The target was an EAL domain-containing protein from Bradyrhizobium, and the sequence used may represent just one domain of it.

Target sequence: MVDLTAETARLMKVTEAIVAELDRQGVAEAVADLGFDPLEVARVVIRAADVNLVPISRAADLMHLTDTPAETARLTKVAEAIVREMNRQGVADTLEDQDFAVMELARVVIRAADGEVVPFRRPYS

Its binding site was largely helical, with nonpolar side chains lying among acidic ones and a short loop alongside. The starting design was a 65-residue minibinder that met this site with three helices.

Starting sequence: MILRMIRYAKRLESGRAYMEFWRRWRAFRRRLDERGKSDEEILRVMEEFLREVLRVAEAAARRRQ

In silico complex, binder last:
């Protein structure tokens, strides 16, 4: 059973994260001029992230200070989906020219897709 | 319905205006999130936000014709 409200809210949150990261890296206006659609990137990110879910182990997390191979594989799969979609939208060359860090985008959007809270305190977490 | 409205906004707006829509929404949404609003409430507000954006965009598009 799919909760369409939660699914839509998640899609919006990932889209927002994409825009914020493009702004942080200083490329948002350049890709906007090319007709870039961050919503479509958000769709492919969520698909890639959900296909490659990593089982959570609280005990293992406490004993590990680095990403596991499975977490690295998921990050790579999401980054690949982002690059493919950016190529499809015709913005990849422009982003390459601007030294865009696609892996930083992948990290940010995985946090958003997973419902990650911001580093600062949430009122009801 | 929200997704159809966003696609329509994409078609009506210049690329820069469409990017600015996401920036404005992000700023607004963060306030709602900080107040602990539910997903349902946030999406309802987003729908209202989109209706205003589209109303303005449609009026602007008509003036260009």
């Amino acid at each position: 059973m799919v909760d369409l409200t939660a699914e839509t809210a998640r899609l919006m949150k990932v889209t927002e994260a994409i825009v914020a990261e493009l702004d942080r890296q200083g490329v948002a206006e350049a890709v906007a001029d090319l007709g870039f659609d961050p919503l479509e990137v958000a769709r492919v990110v969520i698909r890639a992230a959900d296909v490659n879910l990593v089982p959570i182990s609280r005990a293992a997390d406490l004993m590990h200070l680095t990403d596991t191979p499975a977490e690295t594989a998921r990050l790579t799969k999401v980054a690949e989906a982002i690059v493919r979609e950016m190529n499809r939208q015709g913005v990849a060359d422009t982003l390459e020219d601007q030294d865009f860090a696609v892996m930083e985008l992948a990290r940010v959007v995985i946090r958003a897709a997973d419902g990650e809270v911001v580093p600062f305190r949430r009122p009801y977490s | 319905m929200i997704l159809r409205m966003i696609r329509y906004a994409k078609r009506l707006e210049s690329g820069r205006a469409y990017m600015e829509f996401w920036r404005r929404w992000r700023a607004f949404r963060r306030r709602l999130d900080e107040r602990g609003k539910s997903d349902e409430e946030i999406l309802r507000v987003m729908e209202e936000f989109l209706r205003e954006v589209l109303r303005v965009a449609e009026a602007a598009a008509r003036r260009r014709q």

All structures and binding outcomes described here were computed, and none came from an assay.

Binder helix 2 supplied much of the starting interface. Its W22 lay against target M12, T15, E16, V19 and P38, while its arginines reached target E16, D23, E29 and D33. Helix 1 touched target L11, M12 and the loop from G35 to D37, and helix 3 rested on target T5, T8 and A9. Each mutant was built from, and compared with, the best design so far, called the reference.

## Mutant 1: W25I

The edit W25I, in helix 2, was predicted to strengthen binding. The tryptophan had hydrogen-bonded to target E16, whereas isoleucine only packed against it. Elsewhere, binder I2 gained contact with target M12 and binder L3 with target T8, while binder K10 lost its bond to target G35 and binder M46 eased away from M12. The smaller side chain may have let the helices settle differently. This mutant became the reference.

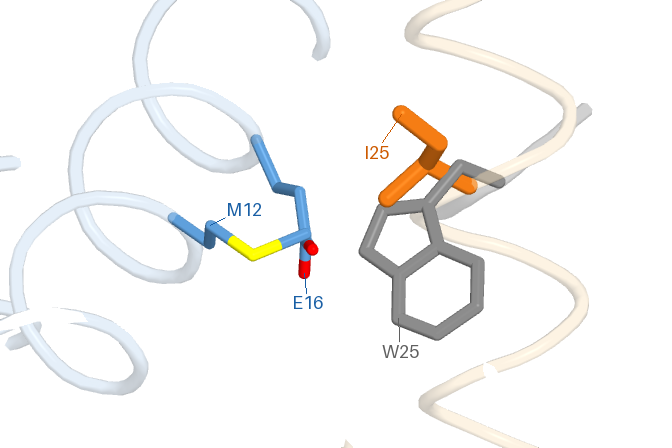
W25I beside target M12 and E16, with the old side chain in gray, the new one in orange and target residues in blue. Each close-up shows one of several predicted models, with close polar atoms joined by dashes; the text counts only contacts that most of the models share.

## Mutant 2: L43P/M46E

With L43P/M46E in helix 3, predicted affinity decreased sharply. Binder L43 had covered target T5, T8 and A9, and binder M46 had grazed target M12. The mutant could not be placed reliably on the target, so its contacts were unknown. Proline may have distorted the helix, and glutamate may have been unwelcome near target M12 and E16. Neither edit was kept.

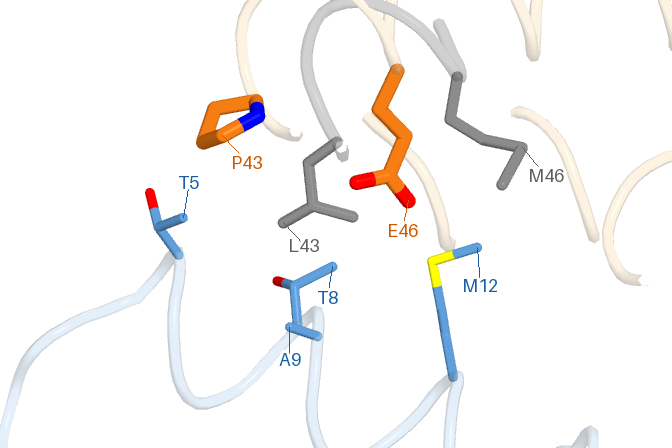
L43P/M46E laid onto the reference pose, with target T5, T8, A9 and M12.

## Mutant 3: R16Y/D33N

The helix 2 mutant R16Y/D33N was predicted to bind worse and was set aside. Tyrosine still touched target E29 but could not replace the salt bridge from binder R16 to target D33. Binder R23 also lost its bridge to target E29. The binder's own position 33 had no consistent contact before or after, which made the missing arginine the likelier cause, though not a proven one.

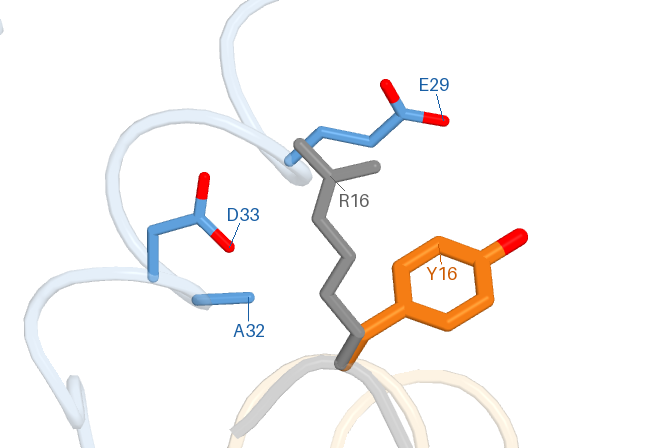
R16Y with target E29, A32 and D33.

## Mutant 4: R16H/R29N

Predicted affinity was much lower for R16H/R29N, and the reference stood. These helix 2 arginines had formed salt bridges, R16 with target D33 and R29 with target E16, although R29 also sat near the positive target K13. No dependable binding arrangement emerged for the mutant. Histidine and asparagine are shorter and largely uncharged, so lost attraction probably outweighed any relief from repulsion.

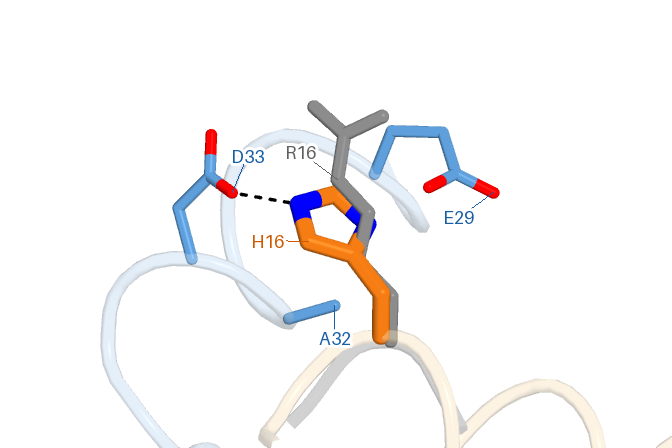
R16H near target E29, A32 and D33.

## Mutant 5: K10Y/F28I

Predicted affinity increased with K10Y/F28I. In helix 1, K10 had rested against target D37; tyrosine kept that contact and added a hydrogen bond to the backbone of target G35. Position 28, in helix 2, made no lasting target contact with either side chain. Some packing on target T5 and M12 was lost elsewhere. This comparison alone could not divide the credit, and both edits entered the reference alongside W25I.

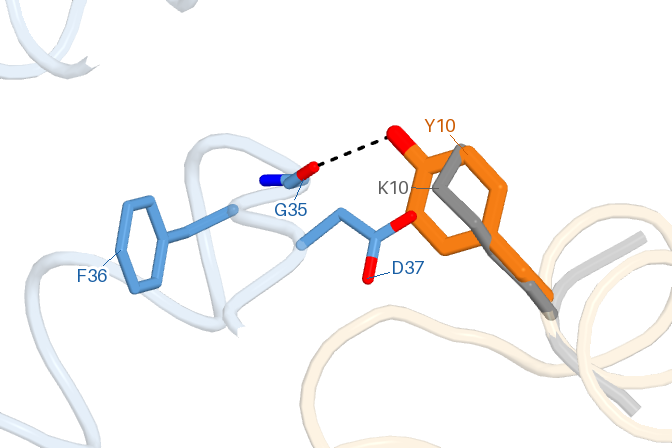
K10Y at the target loop of G35, F36 and D37.

## Mutant 6: R16H/R23N

R16H/R23N was predicted to weaken binding greatly. On helix 2 of the reference, R16 had paired with target E29 and D33, and R23 with target D23 and E29. The mutant's placement was too uncertain to show new contacts. Stripping positive charge from the face opposite this acidic patch was a plausible cause, and the edits were dropped.

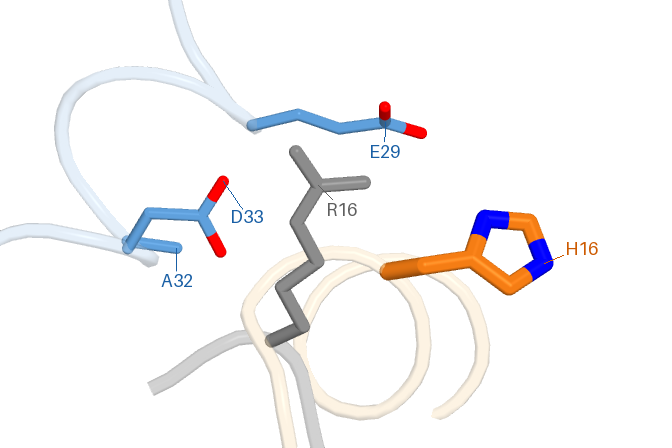
The R16H edit of this pair, with target E29, A32 and D33.

## Mutant 7: Y10K

Restoring lysine in helix 1 with Y10K gave a far lower predicted affinity. The contacts did not explain this: like tyrosine, lysine bonded to the backbone of target G35 and lay against target D37. A rigid ring may have supported the loop contact better than a flexible chain. Because binder I28 stayed, this edit isolated the value of Y10 in that background, and tyrosine was retained.

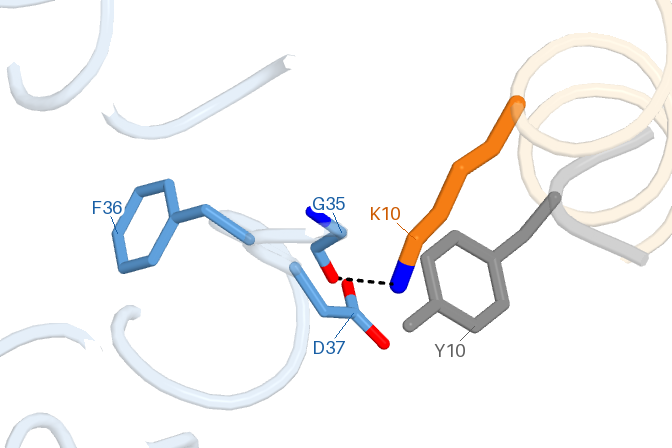
Y10K beside target G35, F36 and D37.

## Mutant 8: R16N/L43Y

The R16N/L43Y mutant was predicted to bind much worse. In helix 2, asparagine offered a hydrogen bond to target D33 in place of salt bridges to target E29 and D33. In helix 3, tyrosine left target T8, reached target L4 and M12, and bonded to the backbone of target A9, while binder D39 lost contact with A9. The new contacts may have failed to offset the lost charge, or the ring may itself have fitted poorly. The reference was unchanged.

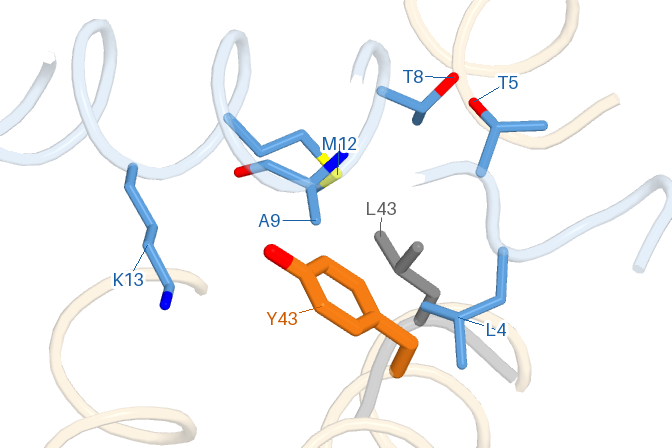
L43Y among target L4, T5, T8, A9, M12 and K13.

## Mutant 9: L3Y

L3Y alone caused a large decrease in predicted affinity and was discarded. This helix 1 leucine had nestled against target T8 and L11, and with tyrosine there was no trustworthy complex to inspect. The spot may have been too tight for a long aromatic side chain with a polar tip.

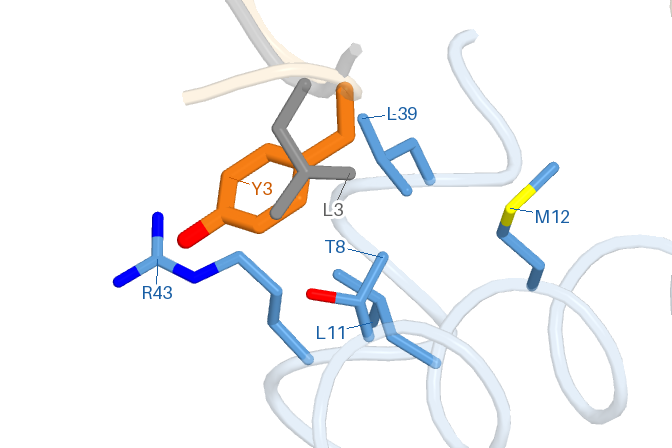
L3Y with target T8, L11, M12, L39 and R43.

## Mutant 10: R16W/Y18Q

Binding was predicted to weaken markedly with R16W/Y18Q, both in helix 2. Tryptophan made no persistent contact where arginine had bridged to target E29 and D33. Binder Y18 had hydrogen-bonded to target D37 and leaned on target P38, but glutamine only brushed the surface. Binder Y10 also lost its bond to target G35. The hold on both the acidic patch and the loop appeared to suffer, and neither edit was adopted.

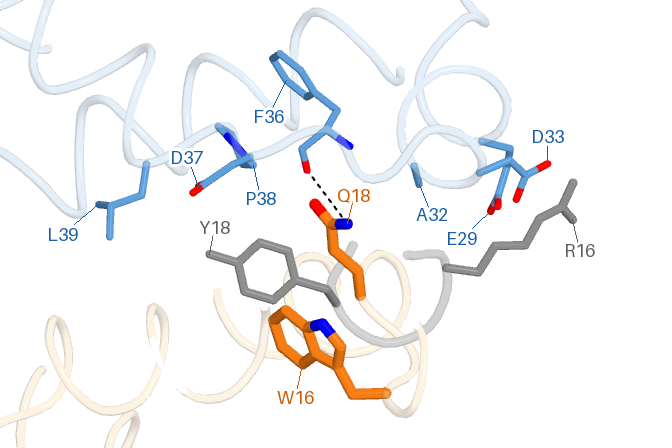
R16W/Y18Q with target E29, A32, D33 and F36 through L39.

## Mutant 11: L3S/R23Y

For L3S/R23Y, predicted affinity was far lower, so the reference remained. L3 in helix 1 had packed against target T8 and L11, and R23 in helix 2 had bridged to target D23 and E29. The mutant found no convincing position on the target. Serine offers little nonpolar surface and tyrosine no positive charge, so either edit could have been responsible.

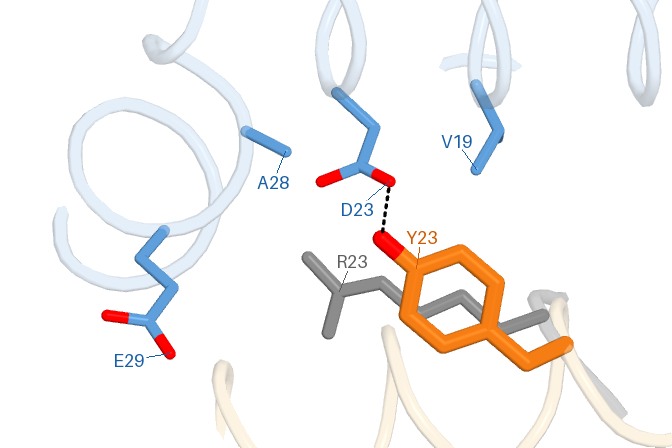
R23Y near target V19, D23, A28 and E29.

## Mutant 12: M19V

The helix 2 edit M19V was predicted to weaken binding substantially. Methionine had reached target V19 and A32, whereas valine met target A28 and E29. Binder Y10 and Y18 lost their hydrogen bonds to the target loop, and binder R16 its bridge to target D33, despite some new contacts nearby. Methionine's length and flexibility seemed to help seat its neighbors, and it was kept.

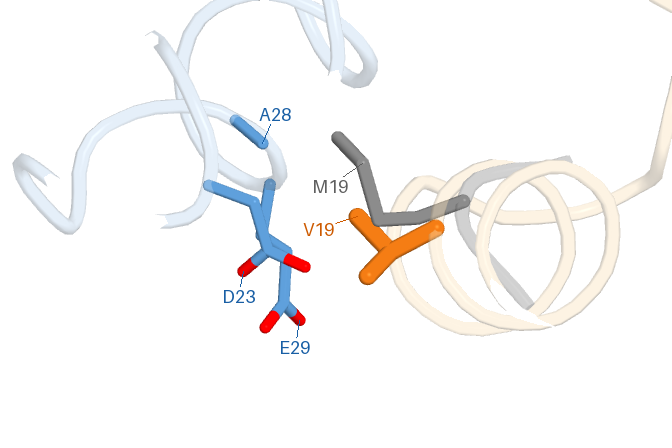
M19V with target D23, A28 and E29, the earlier binder laid onto the new pose.

## Mutant 13: M19R/L43F

Predicted affinity decreased steeply with M19R/L43F. In helix 2, arginine traded nonpolar contact with target V19 and A32 for a salt bridge to target E29. In helix 3, phenylalanine kept target T8 and A9 and added M12. The binder shifted, and its R16 lost the bridge to E29, suggesting that the new arginine displaced an existing partner. Neither edit went forward.

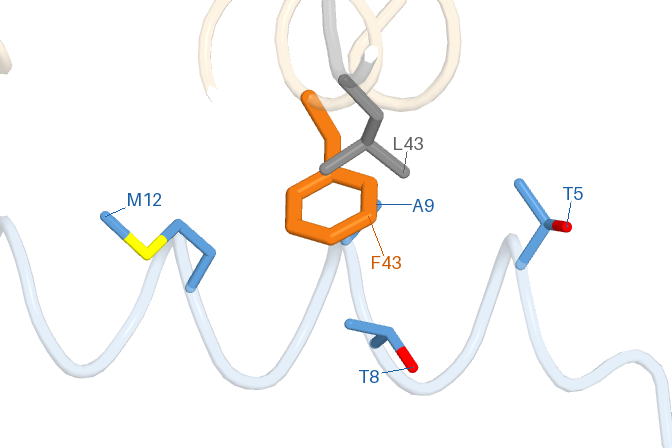
L43F against target T5, T8, A9 and M12.

## Mutant 14: L3V/L43F

L3V/L43F was predicted to bind far worse and was not retained. In helix 1, the shorter valine scarcely reached target T8 and L11, where leucine had packed. In helix 3, phenylalanine held target A9 but lost T8. Binder I6 and D39 also lost their contacts with target M12 and A9, respectively. Both edits preserved nonpolar character, so shape probably mattered at one or both positions.

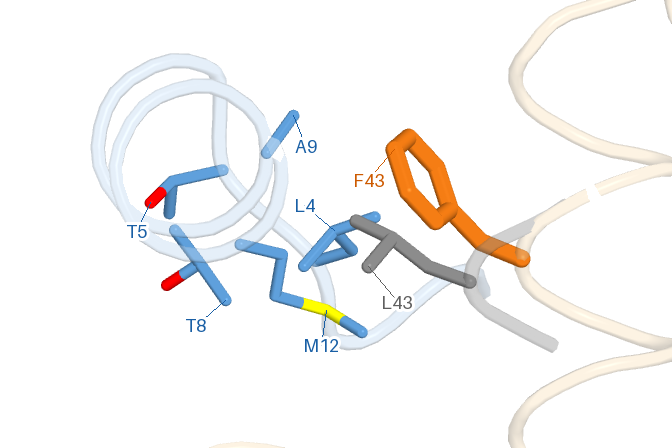
L43F with target L4, T5, T8, A9 and M12.

## Mutant 15: L43D

With L43D in helix 3, predicted affinity was lower. Aspartate touched target L4 instead of T8 and A9, and the binder moved. Its L3 picked up target M12 and L39, while its Y10 lost contact with target G35 and D37. A charged group was probably ill suited to the uncharged patch that leucine had covered, and leucine stayed.

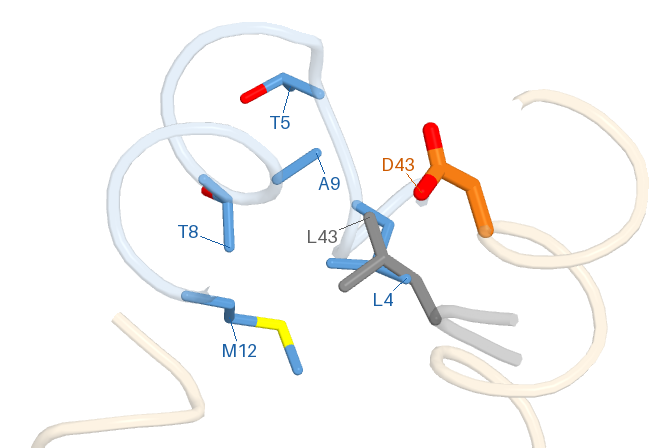
L43D beside target L4, T5, T8, A9 and M12.

## Mutant 16: F21M/M46Q

F21M/M46Q was predicted to bind better. In helix 3, M46 had only skimmed target M12 and E16, whereas glutamine donated a hydrogen bond to E16. Position 21, in helix 2, had no regular target contact before or after, and binder I2 and I25 gained packing against target M12. A neutral amide suits an acidic partner, but F21M may also have helped by altering the binder's internal packing. Both edits were carried forward.

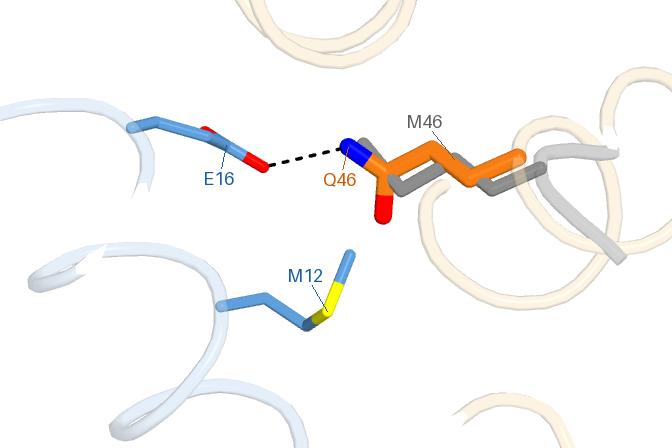
M46Q with target M12 and E16.

## The final design and the target's preferences

The best design overall was mutant 16, carrying K10Y/F21M/W25I/F28I/M46Q. Its predicted affinity was much higher than that of the starting design, and its interface was modelled with confidence.

Final sequence: MILRMIRYAYRLESGRAYMEMWRRIRAIRRRLDERGKSDEEILRVQEEFLREVLRVAEAAARRRQ

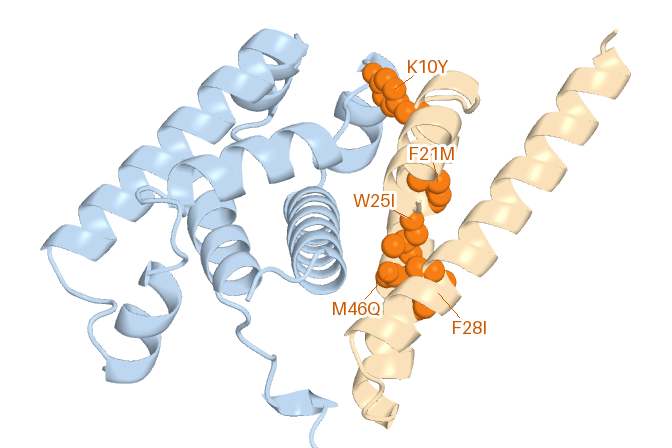
The final complex, with the target in pale blue, the binder in pale orange and side chains that differ from the start as orange spheres.

The predictions favored closely fitted nonpolar side chains on the binder: L3 against target T8 and L11, L43 against target T5, T8 and A9, M19 against target V19 and A32, and isoleucine over tryptophan at position 25. Binder W22 lay centrally across target M12, T15, E16 and V19, though it was never varied.

Around these, the predictions favored binder tyrosines at 10 and 18 for the target loop, arginines at 16 and 23 for target D23, E29 and D33, and R29 and Q46 for target E16. Of these polar positions, only 10 was tested alone. The changes to avoid, as predicted, were removing those arginines, resizing the side chains at 3 or 19, and putting a charge at 43. Proline and aromatic rings at 43 also fared poorly, though always alongside another edit.